Side-chain swaps in a minibinder against TsaE

The target is the tRNA threonylcarbamoyladenosine biosynthesis protein TsaE from Bacteroidota: MKIIPIASLRDIDQAAESFLEAMGEARVIAFSGEMGAGKTTFIQAICRKMGVTAEVNSPTFSLVNQYFTPEGHSIFHFDLYRIEDPAELFDMGYEEYFFSGEYCFIEWPEKASHLIPDEALRVEIVVAENESREIQFQPTVSTKN

The starting design is a 74-residue minibinder: MVKRVKVEVQGKNLRLVFRREGDEILFTAVLDKAMVTIRIDKDGVVEINPSDPSVVDDDFIRELIERVKEVVAQ

Predicted structure:
Amino acid sequence: MKIIPIASLRDIDQAAESFLEAMGEARVIAFSGEMGAGKTTFIQAICRKMGVTAEVNSPTFSLVNQYFTPEGHSIFHFDLYRIEDPAELFDMGYEEYFFSGEYCFIEWPEKASHLIPDEALRVEIVVAENESREIQFQPTVSTKN
Amino acid sequence: MVKRVKVEVQGKNLRLVFRREGDEILFTAVLDKAMVTIRIDKDGVVEINPSDPSVVDDDFIRELIERVKEVVAQ
Repeated sequence: MKIIPIASLRDIDQAAESFLEAMGEARVIAFSGEMGAGKTTFIQAICRKMGVTAEVNSPTFSLVNQYFTPEGHSIFHFDLYRIEDPAELFDMGYEEYFFSGEYCFIEWPEKASHLIPDEALRVEIVVAENESREIQFQPTVSTKN
Repeated sequence: MVKRVKVEVQGKNLRLVFRREGDEILFTAVLDKAMVTIRIDKDGVVEINPSDPSVVDDDFIRELIERVKEVVAQ
């Protein structure tokens, strides 16, 4: 179990940098947390540290937005909050994203839990009693597939 | 390799995403707003995990296993 604390918003860029180092070779990242926990805000910080210059917003009218790093890698940013049937994600061809080798950052993964690959890095954003956040995850280095 | 296949189980057409992961084979499907994963390990042991057990019964599961084994044999 790794825990990255975020005491306030001014710490978020350092937390994103620490997360990028800790995630290693992981590419599909499933972000869980209550509404307002800061999933989109943390994804924005991660994308900034990866060099994305485009505006990063949670996809409101579609299930996925795409960004590019300066190195030419794609980042697919999913928000599953509004799906009512996992067939919506299934029918769009989710496997072409999740198994592409590109980055996939997924908000509300529990809406389509069985479609999320077993090897995905599962991250919980926890709100503490003082309004600070913790980024909690198990690094995949010791995971066997 | 990741690909889509179709099978028929109890008169229903079921679309599956098939993938090979190491020595294991995984199928994923959506049925009646539920999700189903099927894992076949290197010894041929099959594990089926529905997100909602109420959408599958023993006869459905038995037929589904037969259909996915046919896909693997192709």

The binder's strands lie across a largely helical site, where the target's hydrophobic Pro86, Phe90, Tyr94, Phe99 and Leu115 mingle with His114 and the acidic Asp85, Asp91, Glu95 and Glu119. All structures are modeled, so every binding effect is a prediction, not a measurement. Each design is compared with the best so far, called the template.

Problem: Suppose Met35→Phe/Asn49→Asp were present. Would the design bind more poorly?

Solution: Yes, far more poorly, by prediction. On strand 4, Met35 nestles against the target's Pro86, Ala112, His114 and Leu115, and the stiffer Phe gives up Ala112. On strand 5, Asp49 loses Asn's backbone hydrogen bond to His114. The binder's Val30, Lys33 and Thr37 also shed contacts, suggesting a disturbed fit.

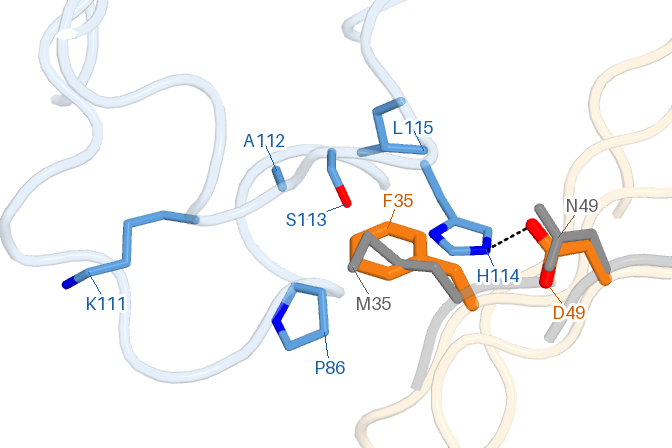
Met35→Phe/Asn49→Asp near target Pro86, Ala112, His114 and Leu115, with old side chains gray, new ones orange and target residues blue. Each close-up shows one of several predicted models, with close polar atoms joined by dashes; the text follows the consensus of the predictions, so the two can differ.

Problem: Rank Thr37→Val/Asn49→Asp against the template: which binds more strongly?

Solution: The variant is predicted to be stronger and becomes the template. Val37 on strand 4 rests against target His114 as Thr did, while Asp49 hydrogen-bonds to that histidine in place of the earlier backbone bond. A nonpolar neighbor and a carboxylate may suit the ring, though neither swap is tested alone.

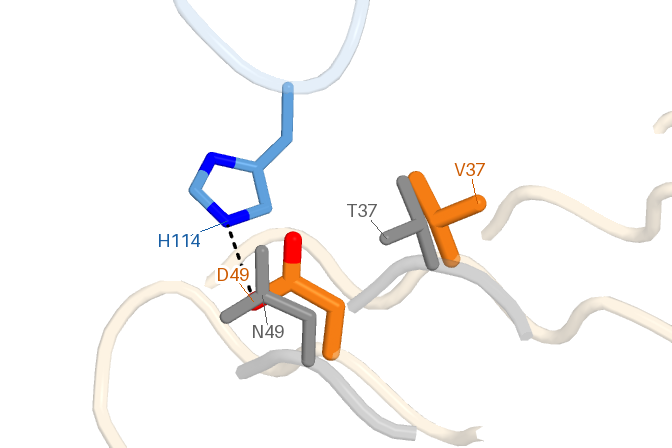
Thr37→Val/Asn49→Asp beside target His114.

Problem: True or false: Lys33→Arg/Met35→Tyr weakens binding.

Solution: True, predicted binding is much weaker. The binder's loop residue Lys33 lay against target Asp85, which Arg only grazes. Tyr35 keeps methionine's partners and adds a hydrogen bond to the backbone of target Pro86, so the contacts hardly explain so large a loss.

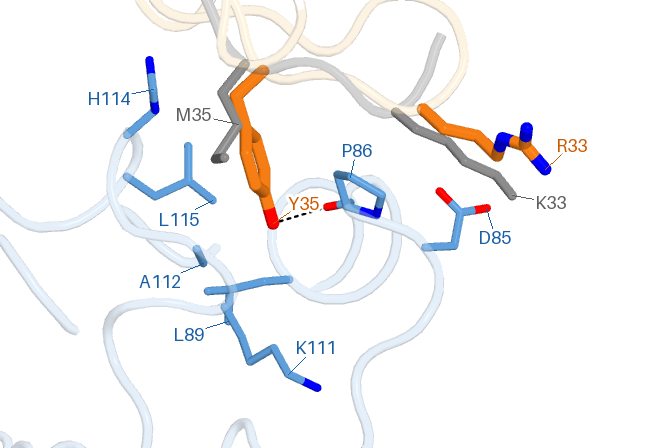
Lys33→Arg/Met35→Tyr near target Asp85, Pro86, His114 and Leu115.

Problem: Would Leu16→Ala/Val30→Lys make a poorer binder?

Solution: No, a better one in the model, and both swaps carry forward. On strand 3, Lys30 keeps valine's contacts with target Ala87 and Phe90, leaves Pro86 and Leu115, and takes over the Asp91 salt bridge from binder Arg15. Lysine plausibly suits this spot by offering both a hydrocarbon stem and a positive tip. Ala16 on strand 2 just brushes Phe90, where Leu had no lasting contact, and binder Met35 trades Ala112 for Ala87 and Phe90.

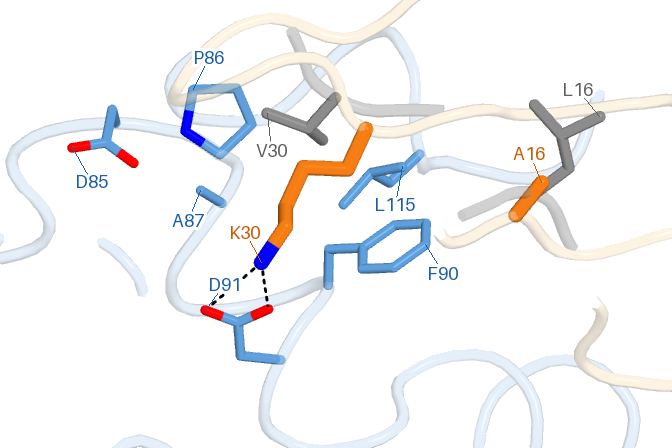
Leu16→Ala/Val30→Lys near target Ala87, Phe90 and Asp91.

Problem: Which binds more strongly, Arg4→Gln/Met35→Gln or the template?

Solution: The template, by a wide predicted margin. Arg4 on strand 1 forms a salt bridge with target Glu95, leans on Phe90 and hydrogen-bonds to its backbone. The variant cannot be placed reliably, but losing that charge while making position 35 polar may undermine two anchors at once.

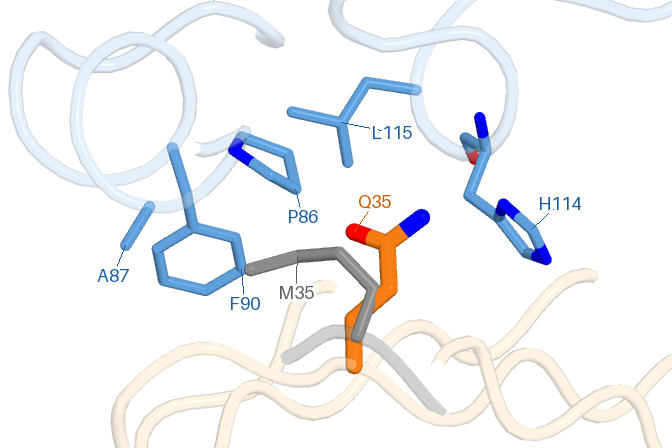
Met35→Gln, laid onto the template's pose, near target Pro86, Phe90 and Leu115.

Problem: True or false: Arg4→Lys/Arg15→Val makes a weaker binder.

Solution: True, a far weaker one is predicted. Lys4 retains the salt bridge to target Glu95 but loses both the packing and the backbone bond at Phe90. Val15 on strand 2 still touches Phe90, as Arg did. Charge alone may therefore be insufficient at position 4, although position 15's lost charge could also matter.

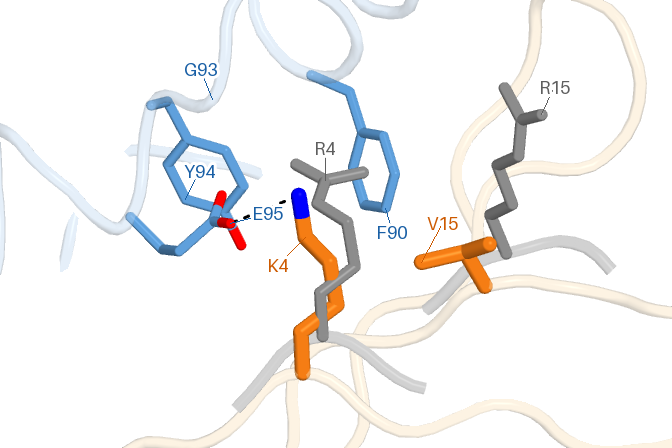
Arg4→Lys/Arg15→Val near target Phe90 and Glu95.

Problem: Suppose the binder carried Ala16→Val/Arg19→Glu. Would binding suffer?

Solution: Yes, severely in the model, which finds no dependable pose. Arg19 on strand 2 lies against target Phe99 and pairs with Glu119. Glutamate would put like charges together, a likely penalty that cannot be separated from the added bulk at position 16.

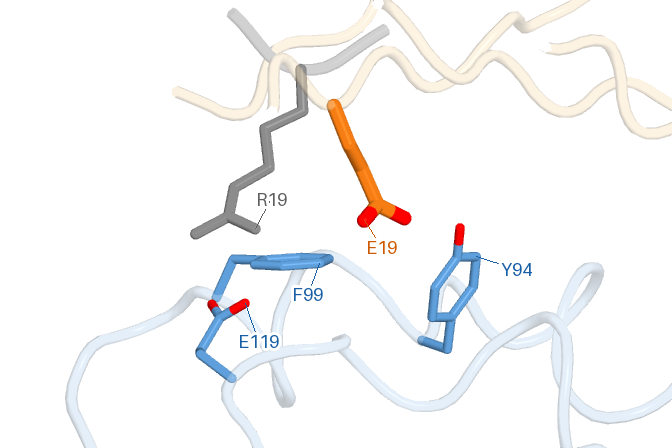
Arg19→Glu near target Tyr94, Phe99 and Glu119.

Problem: Rank Val17→His/Lys33→His against the template: which is stronger?

Solution: The template is predicted to bind far better. Its Val17, on strand 2, sits among target Phe90, Tyr94 and Glu95, where a larger, polar histidine may fit badly. Lys33's contact with target Asp85 is also at stake, but the variant's placement is too uncertain to tell.

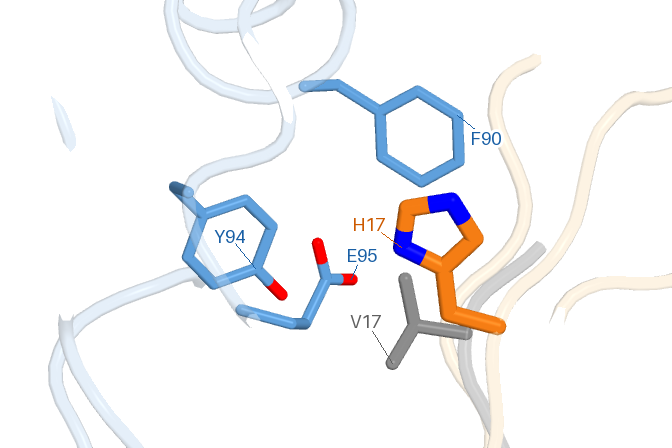
Val17→His among target Phe90, Tyr94 and Glu95.

Problem: True or false: Ala16→Val/Lys33→His weakens binding.

Solution: True, computed binding drops sharply. Val16 skims target Phe90 much as Ala did, while His33 lets go of Asp85. Binder Lys30 also stops packing against target Asp91, although Arg15 regains its salt bridge there. Lysine may suit the loop's acidic neighbor better than the shorter, mostly neutral histidine.

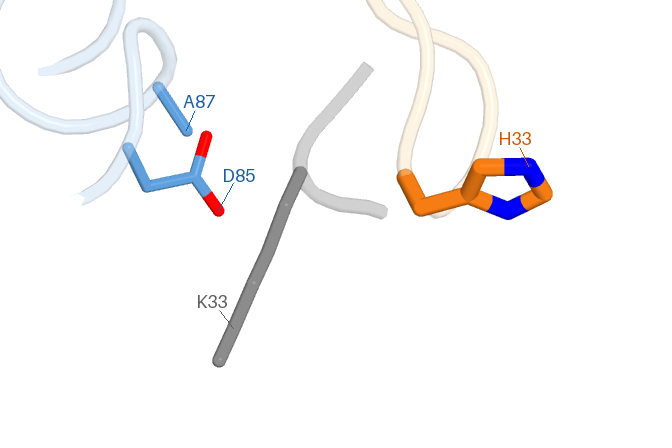
Lys33→His near target Asp85 and Ala87.

Problem: With Val17→Ala/Arg19→Lys, would this be a poorer binder?

Solution: Yes, much poorer by prediction, with no trustworthy pose. Alanine probably underfills the space beside target Phe90 and Tyr94. Lysine keeps the charge but may not reproduce arginine's reach to Phe99 and Glu119.

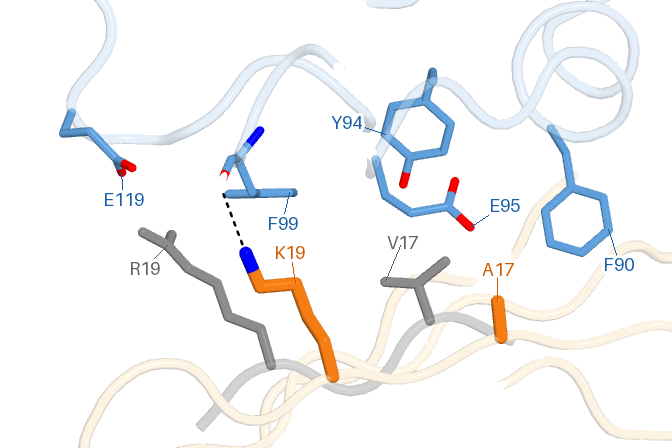
Val17→Ala/Arg19→Lys near target Phe90, Tyr94, Phe99 and Glu119.

Problem: Which holds the target more strongly, Val17→Ile/Lys30→Glu or the template?

Solution: The template, by a large computed margin. Ile17 keeps valine's partners. Glu30 gains a hydrogen bond to the backbone of target Ala87, but forfeits the Asp91 salt bridge, which returns to binder Arg15, and sits near the negative Asp85. Repulsion is a plausible cause, though isoleucine's bulk may contribute.

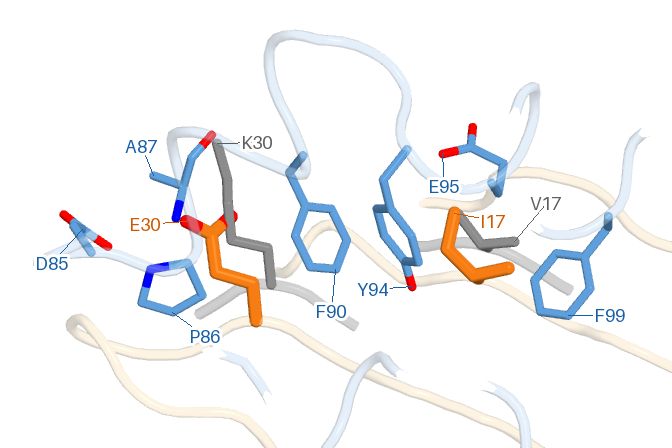
Val17→Ile/Lys30→Glu near target Asp85, Ala87, Phe90 and Tyr94.

Problem: True or false: Arg4→Tyr/Ser51→Gln makes binding weaker.

Solution: True, it is expected to be far weaker. Tyrosine cannot replace arginine's salt bridge to target Glu95, and glutamine may crowd the spot where the loop's Ser51 meets target His114. Without a reliable pose, both explanations are tentative.

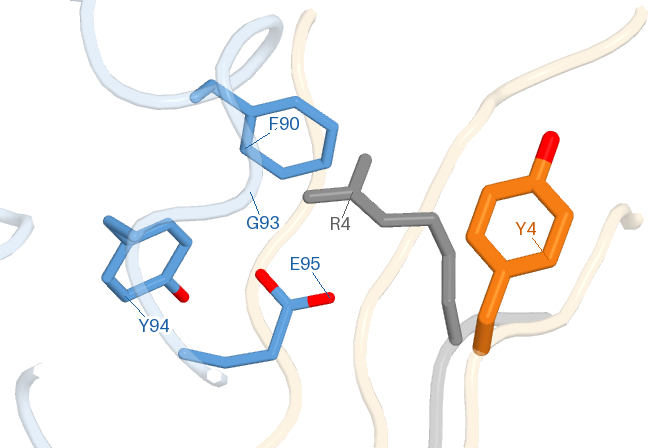
Arg4→Tyr, laid onto the template's pose, near target Phe90 and Glu95.

Problem: Suppose Lys6→Glu/Arg15→Lys were present. Would binding be poorer?

Solution: No, it is predicted to improve, and this design becomes the template. Position 6 on strand 1 has no lasting target contact before or after, and Lys15 rests on target Phe90 as Arg did. The contacts do not explain the gain.

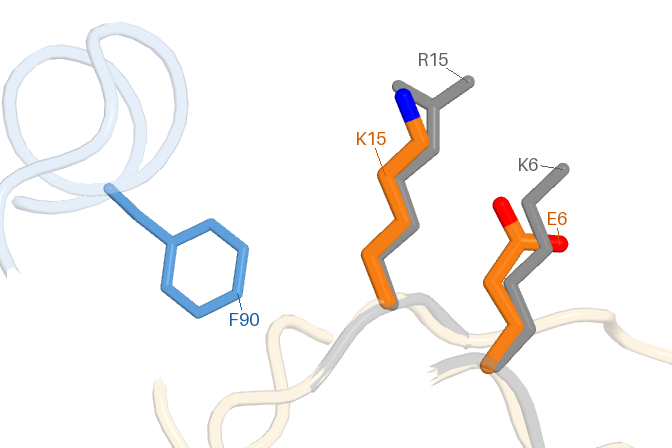
Lys6→Glu/Arg15→Lys with target Phe90.

Problem: Rank Ala34→Val/Met35→Phe against the template: which binds better?

Solution: The template does, in the model. Position 34 on strand 4 stays off the target. Phe35 keeps target Pro86, Phe90 and Leu115 but loses Ala87 and His114, and binder Lys30 no longer packs against Asp91. A rigid ring seems to follow this surface less well than methionine.

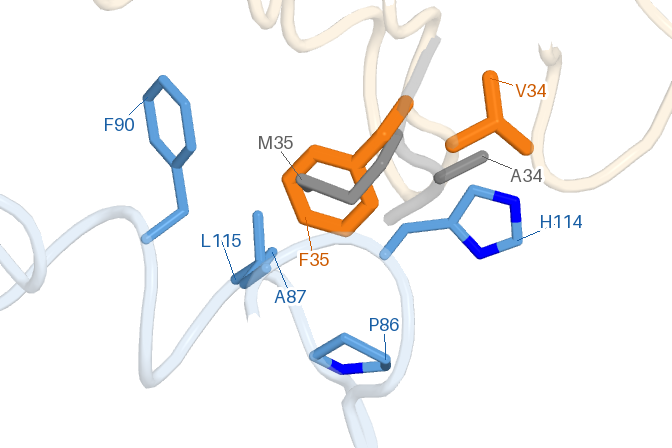
Ala34→Val/Met35→Phe near target Pro86, Ala87, Phe90 and His114.

Problem: True or false: Lys3→Arg/Met35→Phe weakens the binder's hold.

Solution: True, predicted binding falls steeply. Neither residue at position 3, on strand 1, engages the target. Phe35 again misses target Ala87 and His114, and Lys30's packing against Asp91 disappears.

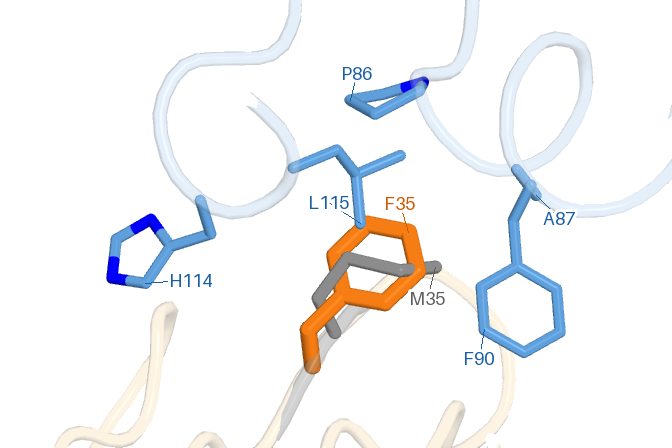
Met35→Phe near target Ala87, Phe90 and His114.

Problem: Would Phe18→Leu/Val36→Ile make a poorer binder?

Solution: No, it is predicted to be about as good, and the template stays. These positions, on strands 2 and 4, remain hydrophobic and make no sustained target contact in either form.

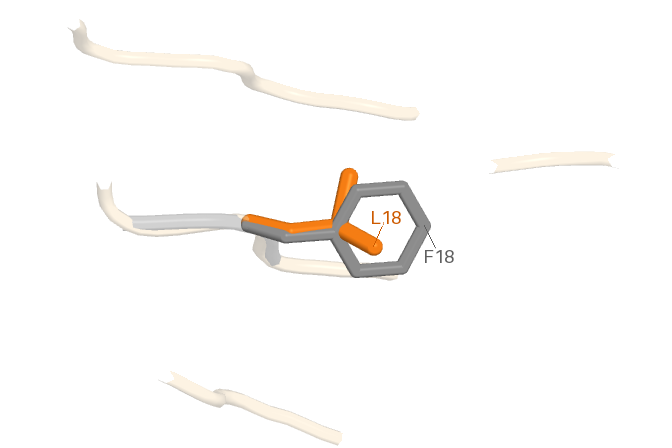
Phe18→Leu, with no target residue close enough to draw.

Problem: Which binds more strongly, Leu26→Val/Met35→Phe or the template?

Solution: The template is computed to be much stronger. Position 26 on strand 3 stays out of the interface, while Phe35 loses target Ala87 and His114. Binder Lys30 loses its packing against Asp91, and binder Glu21 approaches the like-charged target Glu119.

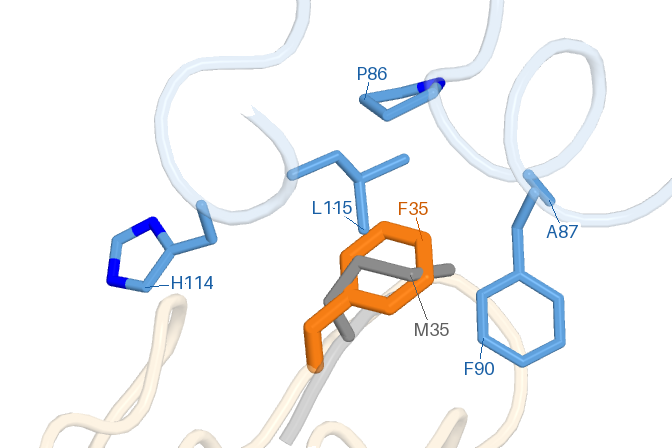
Met35→Phe beside target Pro86, Ala87 and His114.

Problem: True or false: Met35→Phe/Val71→Ala weakens binding.

Solution: True, and greatly so in the model. Position 71 in the binder's helix has no steady target contact either way. Phe35 gives up target Ala87 and His114, while binder Lys30 and Lys33 stop packing against Asp91 and Asp85, respectively. Phe35's recurrence in losing designs suggests it is a liability, though it is never tested alone.

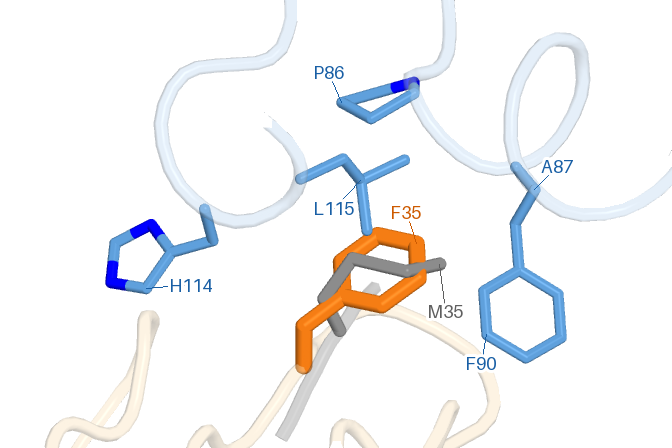
Met35→Phe among target Ala87, Phe90, His114 and Leu115.

The best design carries Lys6→Glu/Arg15→Lys/Leu16→Ala/Val30→Lys/Thr37→Val/Asn49→Asp and is predicted to bind far better than the start, with a confidently modeled interface: MVKRVEVEVQGKNLKAVFRREGDEILFTAKLDKAMVVIRIDKDGVVEIDPSDPSVVDDDFIRELIERVKEVVAQ

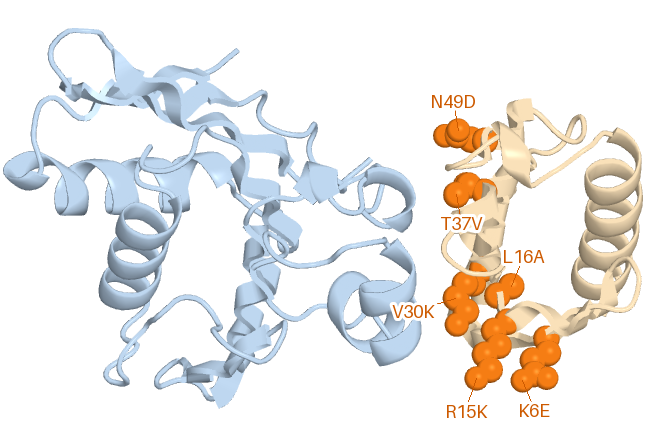
The final complex, with the target pale blue, the binder pale orange and side chains that differ from the start as orange spheres.

The predictions favor a binder that surrounds target Phe90 with snug packing and meets the nearby acids with positive charge. The packing comes from a compact Val17 and a flexible, hydrophobic Met35, with Lys15 alongside and Val2 against target Glu95 and Phe99. Binder Arg4, Arg19, Lys30 and Arg39 pair with target Glu95, Glu119, Asp91 and Asp118, respectively, and Arg4 also bonds to Phe90's backbone. Lys33 lies against target Asp85, while a nonpolar Val37, a hydrogen-bonding Asp49 and a small Ser51 meet target His114.

Because the swaps come in pairs, advice on any single position is an inference. Still, the predictions disfavor aromatic rings or glutamine at 35, acids at 19 or 30, resizing Val17, and replacing Arg4, Arg19 or Lys33, even with a side chain of the same charge.